Mutating a minibinder against metallo-beta-lactamase type 2

The target is metallo-beta-lactamase type 2: MTARFVEVADRVHVLRDPLLRVNVTLVVGDGAALLVDTLSTAGQARELADAARAVTPHPWTIVNTHHHFDHCFGNATLAADPPRPVYAHAQAAAVLRDHPDELRRAAAEEMRAEQPELAAELARTELLAPTHPVHGEAVLDVGGRRVVLHHPGHGHTDADLVVHVPDADVLVAGDLVEQSGPPAFEESYPVQWPDAVAALLRLTTPATVVVPGHGEPVDVDFVREQHAQLARQAWLIRAGHTGSAPPERVAAESPFGARPGLIAARRGYAELDGAA

The starting binder is: MEETRKRFEALAANAEHQIDKLREVLKKSKSGDPEAKKEIERLMDSLLGLFPMMFEAYLEIEKEEKEEEEE

In silico complex, binder last:
């Protein structure tokens, strides 16, 4: 089944990749567009380009929400010829620039057991590092539309970037908000993550459409629920760390389940020790 | 200072939202409903995360105000 863009607000469209359920957001202005995230492979990125052309003929600028492969490995296909601006947090840009072989290897290893054909393709994907690093905030003009890129602090990674489209009341949260399953904690800052989500909640109104990194677009109530779950887990981590409890004790009480909770507890203990 | 107060307000607003949901579940539920019990316990558990973070944010506000007075 070929994925296509669905309009979720005035000239803001979301495509959900059926392979890994990643969301790509297309913002259309007068004579310009913005494409948020680029999926996993050159093949996917070519199909994404075709889907975007069904919506608009305009040239696009690219934003990556973070450096994980399912959000940025399509950059080269979408932005190398002709060259197009690619925005990301400065640290995400640096990882893609300085460690591309490590990123390909890690992505392939992650997928090898369940999706060996995808893993092989990830291992040989040409990467294009973001050309426009963002540190805290950047304001873009997308054909007369104001679009704000925010780094809300450490959360899913140390380099998450959210995309705010104020005139449409849309917030693209990346993996700071997860709808299709529990949040992923492998490179995360679980003690700080609730504060990052609180920061993005401050950008919302009751009517805001929030686009998670994976899964269906959500409302602000969903984000408040996940914020509360993240806050509970962060507090369990702090209490367990203070009491010298093994991370497994924290994991057993995690609102996200024992396995994601164990990863979060180990990451959170390292975070509190200054080792993350 | 302004960011620390904003952090507190965001946490307080979400706590208020969770309390509102808790009252709504109690109003709509029938006695002994196991799904309502699970939802009530989940909502109470969420507040156990939000309230300590609110107190932490309050202590940060107080610390920053004291540092400003000492300058």
């Amino acid at each position: 089944m070929t994925a296509r863009f669905v309009e979720v607000a005035d000239r803001v469209h979301v495509l959900r990749d059926p392979l890994l359920r990643v969301n790509v957001t297309l913002v259309v202005g007068d004579g310009a567009a913005l494409l948020v995230d680029t999926l996993s492979t050159a093949g996917q990125a070519r199909e994404l380009a075709d889907a975007a052309r069904a919506v608009t003929p305009h040239p696009w600028t690219i934003v990556n929400t973070h450096h994980h492969f399912d959000h940025c490995f399509g950059n080269a296909t979408l932005a190398a010829d002709p060259p197009r601006p690619v925005y990301a947090h400065a640290q995400a840009a640096a990882v893609l620039r300085d460690h591309p072989d490590e990123l390909r290897r890690a992505a392939a290893e992650e997928m090898r057991a369940e999706q060996p054909e995808l893993a092989a393709e990830l291992a040989r994907t040409e990467l294009l590092a973001p050309t426009h690093p963002v540190h805290g905030e950047a304001v873009l003009d997308v054909g007369g539309r104001r679009v704000v890129l925010h780094h809300p602090g450490h959360g899913h990674t140390d380099a998450d970037l959210v995309v705010h489209v104020p005139d449409a009341d849309v917030l693209v949260a990346g993996d700071l908000v997860e709808q299709s399953g529990p949040p992923a904690f492998e490179e995360s800052y679980p003690v700080q993550w609730p504060d990052a989500v609180a920061a993005l909640l401050r950008l919302t109104t009751p009517a805001t459409v929030v686009v998670p990194g994976h899964g269906e677009p959500v409302d602000v109530d969903f984000v408040r629920e996940q914020h509360a779950q993240l806050a509970r887990q962060a507090w369990l981590i702090r209490a367990g760390h203070t009491g010298s409890a093994p991370p497994e004790r924290v994991a057993a009480e995690s609102p996200f389940g024992a396995r994601p909770g164990l990863i979060a507890a180990r990451r959170g203990y390292a975070e509190l020790d200054g080792a993350a | 200072m302004e960011e620390t107060r904003k952090r507190f307000e965001a946490l307080a607003a979400n706590a208020e939202h969770q309390i509102d949901k808790l009252r709504e579940v109690l109003k709509k539920s029938k006695s002994g409903d196991p799904e309502a019990k699970k939802e009530i316990e989940r909502l109470m558990d969420s507040l156990l995360g939000l309230f300590p973070m609110m107190f932490e944010a309050y202590l940060e506000i107080e610390k920053e105000e004291k540092e400003e007075e000492e300058e």

All structures and binding effects here are computed estimates that experiments would have to confirm.

1. Problem: Would H17F+M53L make the starting binder a stronger or a weaker candidate? Solution: Much stronger, the prediction says. In binder helix 1, H17 hydrogen-bonds to target D221 and rests against R224. F17 gives up that bond but lies across D221, R224 and E225, whose side-chain carbons can support a nonpolar ring. In helix 2, M53 touches target P194 and A231, whereas L53 touches A231 and W235. Binder E56 also settles against W235, while E3 loses its salt bridge to target R202. Better nonpolar packing may explain the gain, but neither mutation can be credited alone. This variant becomes the template.

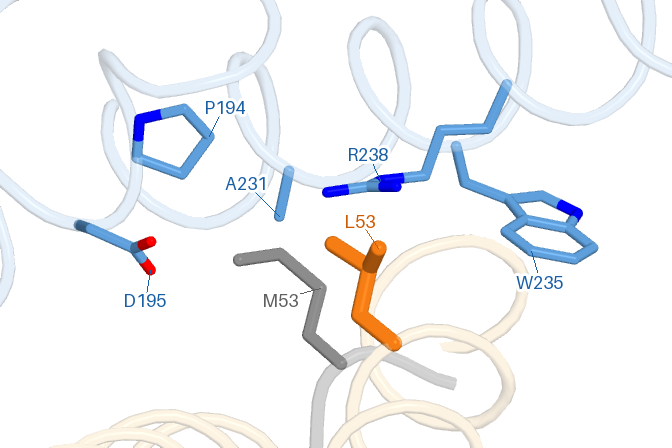
M53L near target P194, A231 and W235, with the old side chain gray, the new one orange and target residues blue. These views use one predicted model apiece and draw its polar contacts as dashes; the text goes by what most predictions agree on, which may be fewer bonds.

2. Problem: Is P52V a gain, a loss or neutral for binding? Solution: A large predicted loss. In helix 2, P52 sits against target W235; with valine there, no reliable bound structure emerges. Both residues are nonpolar, so proline's ring shape or its constraint on the backbone may be what matters. The template keeps P52.

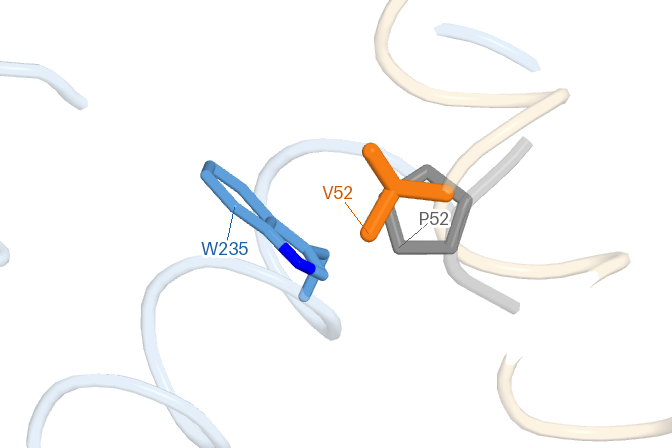
P52V beside target W235.

3. Problem: If we introduce L53Y, should we expect the binder to improve? Solution: No, expect a steep decline. L53 nestles against target A231 and W235, but the tyrosine variant cannot be placed on the target with confidence. A rigid aromatic ring is plausibly too bulky for this spot, so leucine stays.

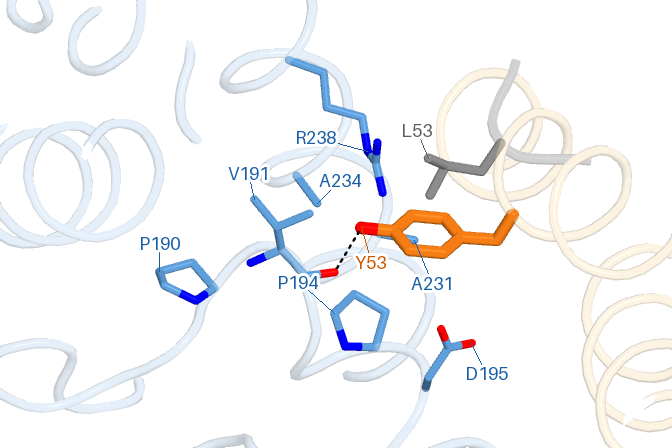
L53Y among target residues including P194, A231 and A234.

4. Problem: Is L53F worth synthesizing for tighter binding? Solution: No, it is predicted to bind far worse. F53 retains leucine's contacts with target A231 and W235 and adds A234. Binder E3 and K6 engage target R202, but E56 comes away from W235. Phenylalanine lacks tyrosine's hydroxyl and still fares badly, which points to ring bulk as the shared difficulty. The template is unchanged.

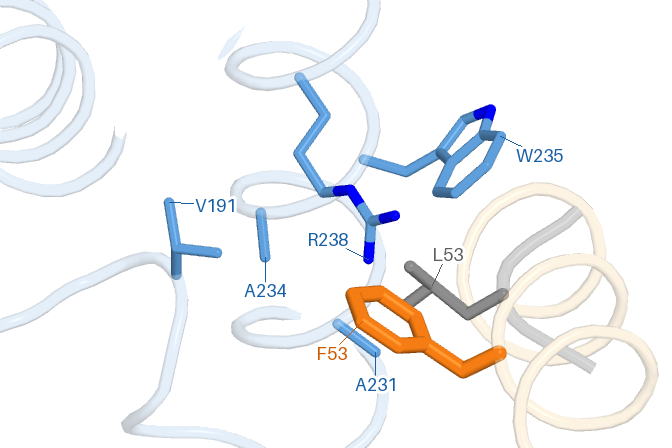
L53F with target A231, A234 and W235.

5. Problem: Should Q18I+D45S go into affinity maturation? Solution: No; the pair severely undermines modelled binding. Q18 in helix 1 leans on target A228, and D45 in helix 2 forms a salt bridge with target R232. The variant has no dependable binding mode. Serine cannot supply aspartate's charge, and isoleucine removes a polar amide, so either or both could be responsible. Neither is kept.

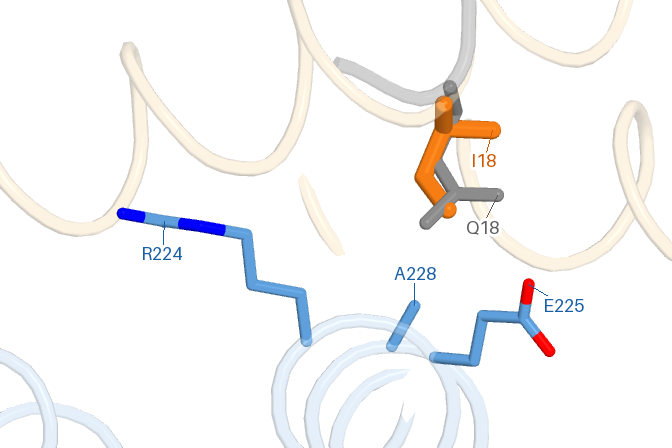
Q18I near target R224, E225 and A228.

6. Problem: So if I introduce K6Q, does binding go down? Solution: No, predicted binding goes up. Position 6 in helix 1 only grazes target R202, as either lysine or glutamine, so the contacts do not explain the gain. Removing a positive charge near an arginine may ease repulsion. K6Q joins H17F+M53L in the template.

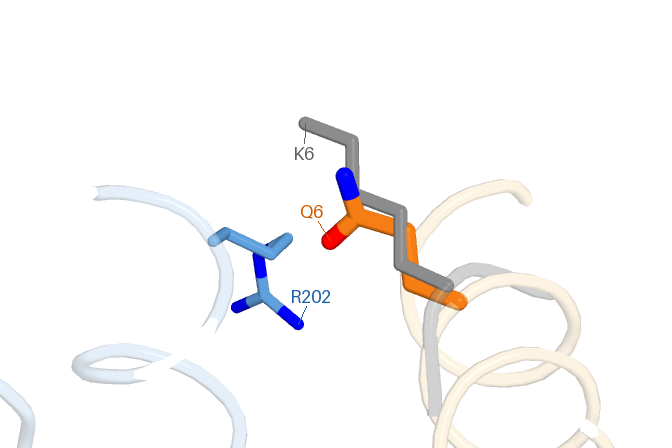
K6Q beside target R202.

7. Problem: Would L43N make a stronger or a weaker candidate? Solution: Neither; it computes as about equivalent. Leucine and asparagine alike just brush target E225 from helix 2. Binder D45 adds a backbone hydrogen bond with target R232, without evident benefit. Position 43 seems peripheral enough to accept either chemistry, and the template retains leucine.

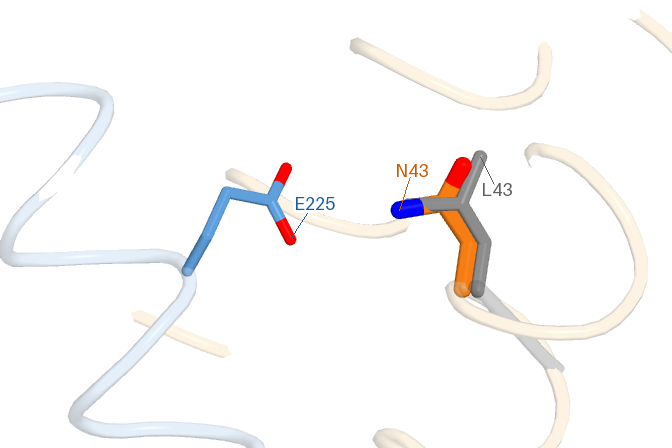
L43N beside target E225.

8. Problem: How should Q18Y be labelled: gain, loss or neutral? Solution: Loss, and a large one in the model. In the current template, Q18 lies lightly against target R224, E225 and A228. With tyrosine, the binder finds no convincing placement. The ring may crowd the target helix, though such faint original contacts leave the cause uncertain. Q18 stays.

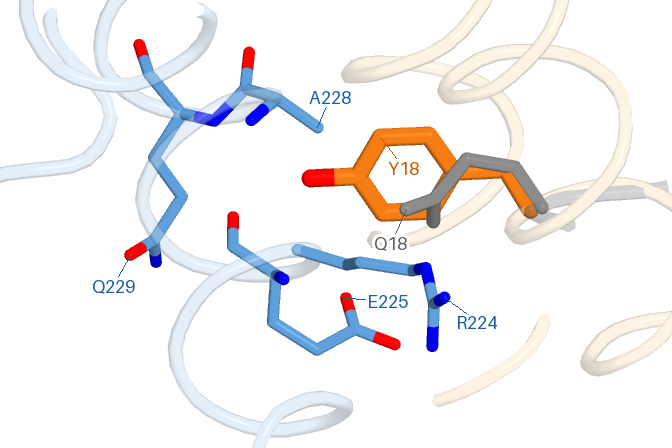
Q18Y laid onto the earlier design's pose, with target R224, E225, A228 and Q229.

9. Problem: Should we expect L48M to improve the binder? Solution: No, expect no meaningful change. In helix 2, both L48 and M48 skim target R232 and W235. One nonpolar side chain replaces another of similar size where little packing is at stake, which probably explains the tolerance. The mutation is not carried forward.

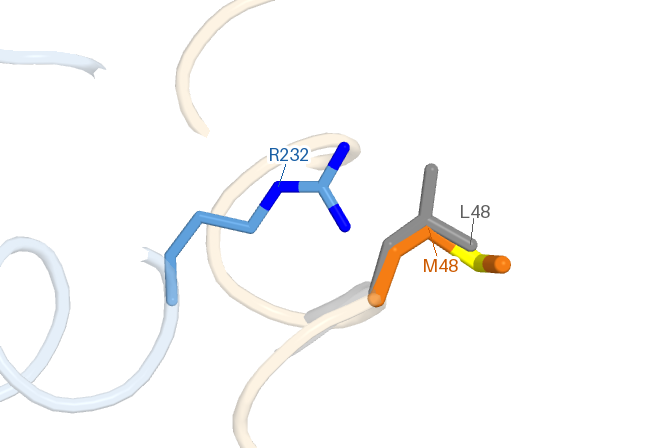
L48M beside target R232.

10. Problem: If my goal is tighter binding, is Q18K worth making? Solution: No, its predicted binding is much poorer. Glutamine's light touch on target R224, E225 and A228 gives way to a complex that cannot be modelled reliably. Lysine could in principle pair with E225, but R224 is also close. Since uncharged tyrosine fares badly too, charge is unlikely to be the whole explanation. The template keeps glutamine.

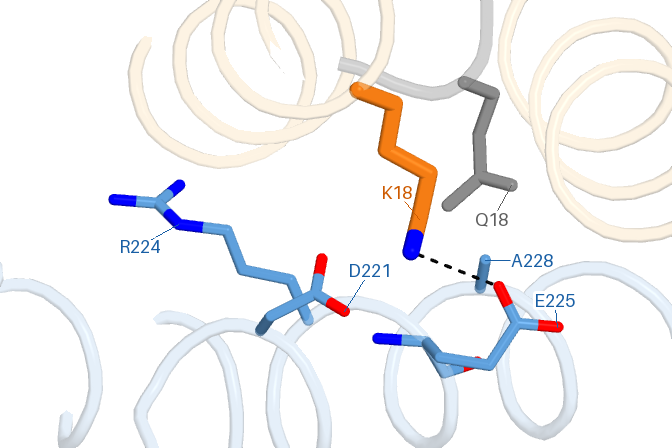
Q18K with target D221, R224, E225 and A228.

11. Problem: Does N14T+V25T belong in an affinity-maturation round? Solution: No; it is expected to weaken binding greatly. Both sites are in helix 1, and position 25 has no steady target contact before or after. N14 hydrogen-bonds to target H227 and the backbone of R224. T14 still bonds to both residues and also touches A228. Binder Q6 and A10 gain packing on target R202 and A198, respectively, but E56 leaves W235, and binder R7 approaches the like-charged target R238. These shifts suggest a less favorable seating, though the two mutations cannot be separated. Both are dropped.

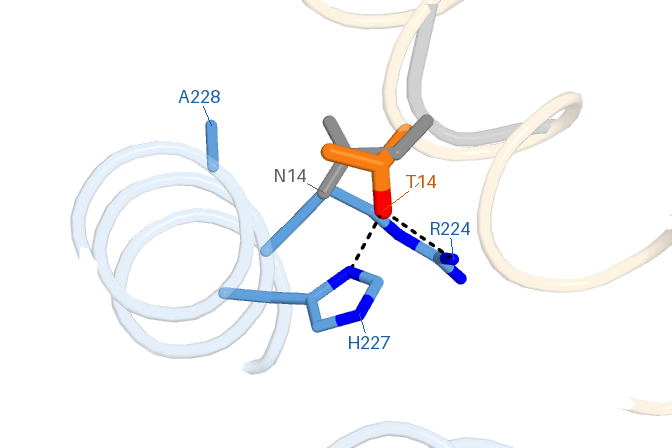
N14T with target R224, H227 and A228.

12. Problem: If I introduce P52M, does binding drop? Solution: Yes, it drops sharply in the prediction. M52 lies against target W235 just as P52 does, so the contacts offer no explanation. Together with P52V, this suggests that proline provides a local geometry that other nonpolar residues do not reproduce. P52 remains.

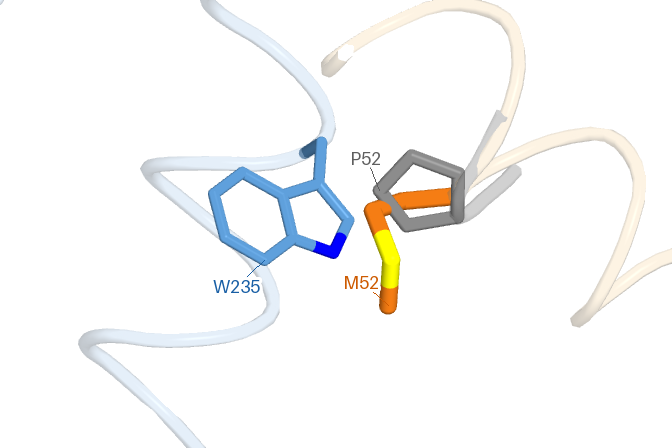
P52M beside target W235.

13. Problem: Would S46Y+P52M be a stronger or a weaker candidate? Solution: Far weaker, by the computed estimate. S46 in helix 2 scarcely reaches target A228, whereas Y46 presses against E225, A228 and Q229 and hydrogen-bonds to Q229. M52 still meets target W235. Binder L50 and E56 gain packing on target A231 and R238, respectively, but L53 and E56 both lose W235. P52M is already very unfavorable alone, so tyrosine's own effect is unclear; its new contacts do not rescue the pair. The template stands.

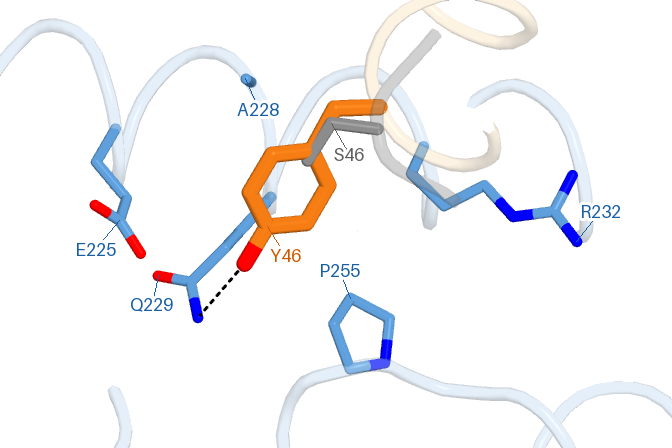
S46Y with target residues including E225, A228 and Q229.

14. Problem: Does S46I count as a gain, a loss or neutral? Solution: A heavy predicted loss. Serine makes only glancing contact with target A228, yet isoleucine leaves no trustworthy bound structure. Its branched, nonpolar side chain may fit poorly so close to the target helix. Serine is retained.

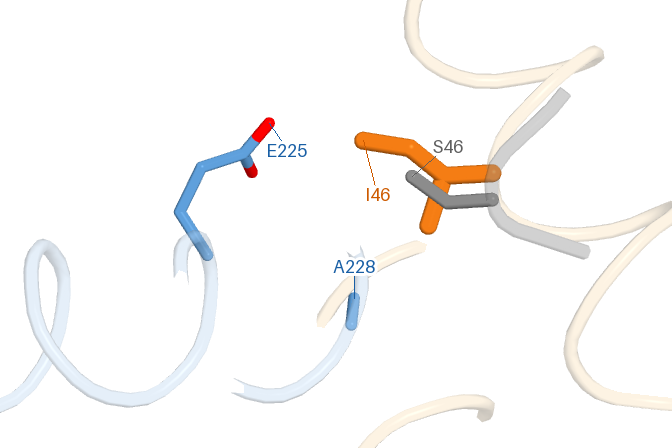
S46I near target E225 and A228.

15. Problem: If we introduce Q18N, should the binder improve? Solution: No, expect a large decline. Asparagine preserves the amide of Q18, which skirts target R224, E225 and A228, but no confident complex results. Shorter, bulkier and charged replacements all fare badly, suggesting that glutamine's particular reach and polarity matter, although its sparse contacts do not show how. Q18 is kept.

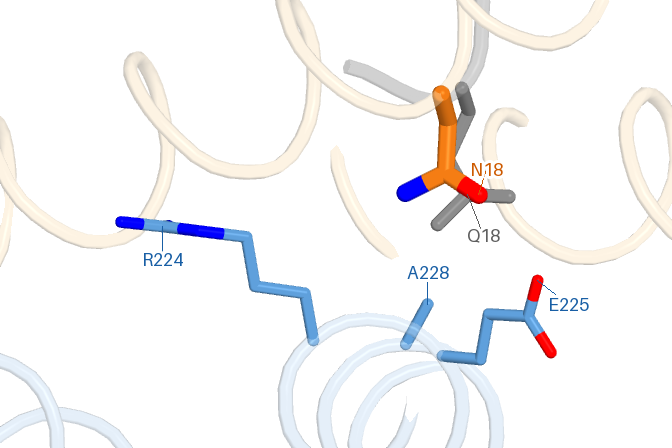
Q18N near target R224, E225 and A228.

The best design carries K6Q+H17F+M53L, has a confidently modelled interface and is predicted to bind far better than the starting binder: MEETRQRFEALAANAEFQIDKLREVLKKSKSGDPEAKKEIERLMDSLLGLFPLMFEAYLEIEKEEKEEEEE

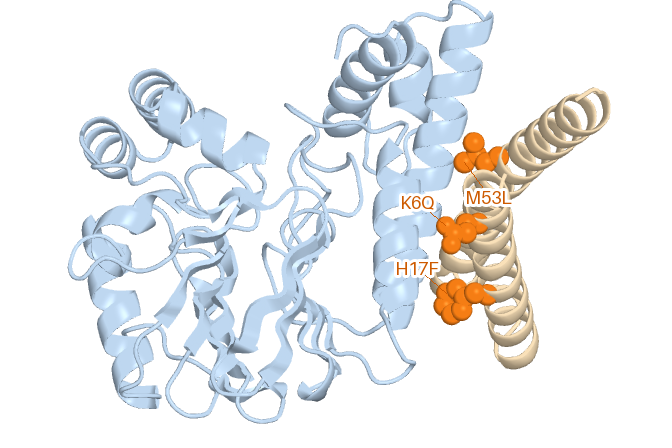
The final complex, with the target pale blue, the binder pale orange and the side chains that differ from the start as orange spheres.

For this helical target surface, the predictions favor nonpolar packing flanked by matched charges. On binder helix 1, they favor F17 across target D221, R224 and E225, a gain seen only alongside M53L, and N14 hydrogen-bonding to H227 and the R224 backbone. On helix 2, they favor compact nonpolar residues: L50 on target A228, P52 on W235 and L53 on A231 and W235. Salt bridges join binder R7, K21, D45 and E56 to target D195, E225, R232 and R238, respectively, with E56 also resting on W235.

Neutral glutamine is preferred to lysine at binder position 6, while positions 43 and 48 tolerate the mutations tried. The predictions argue against aromatic rings at 53, isoleucine at 46 and replacing P52 or Q18. A lightly touching residue can still be essential to the modelled fit, and added contacts need not mean better predicted binding.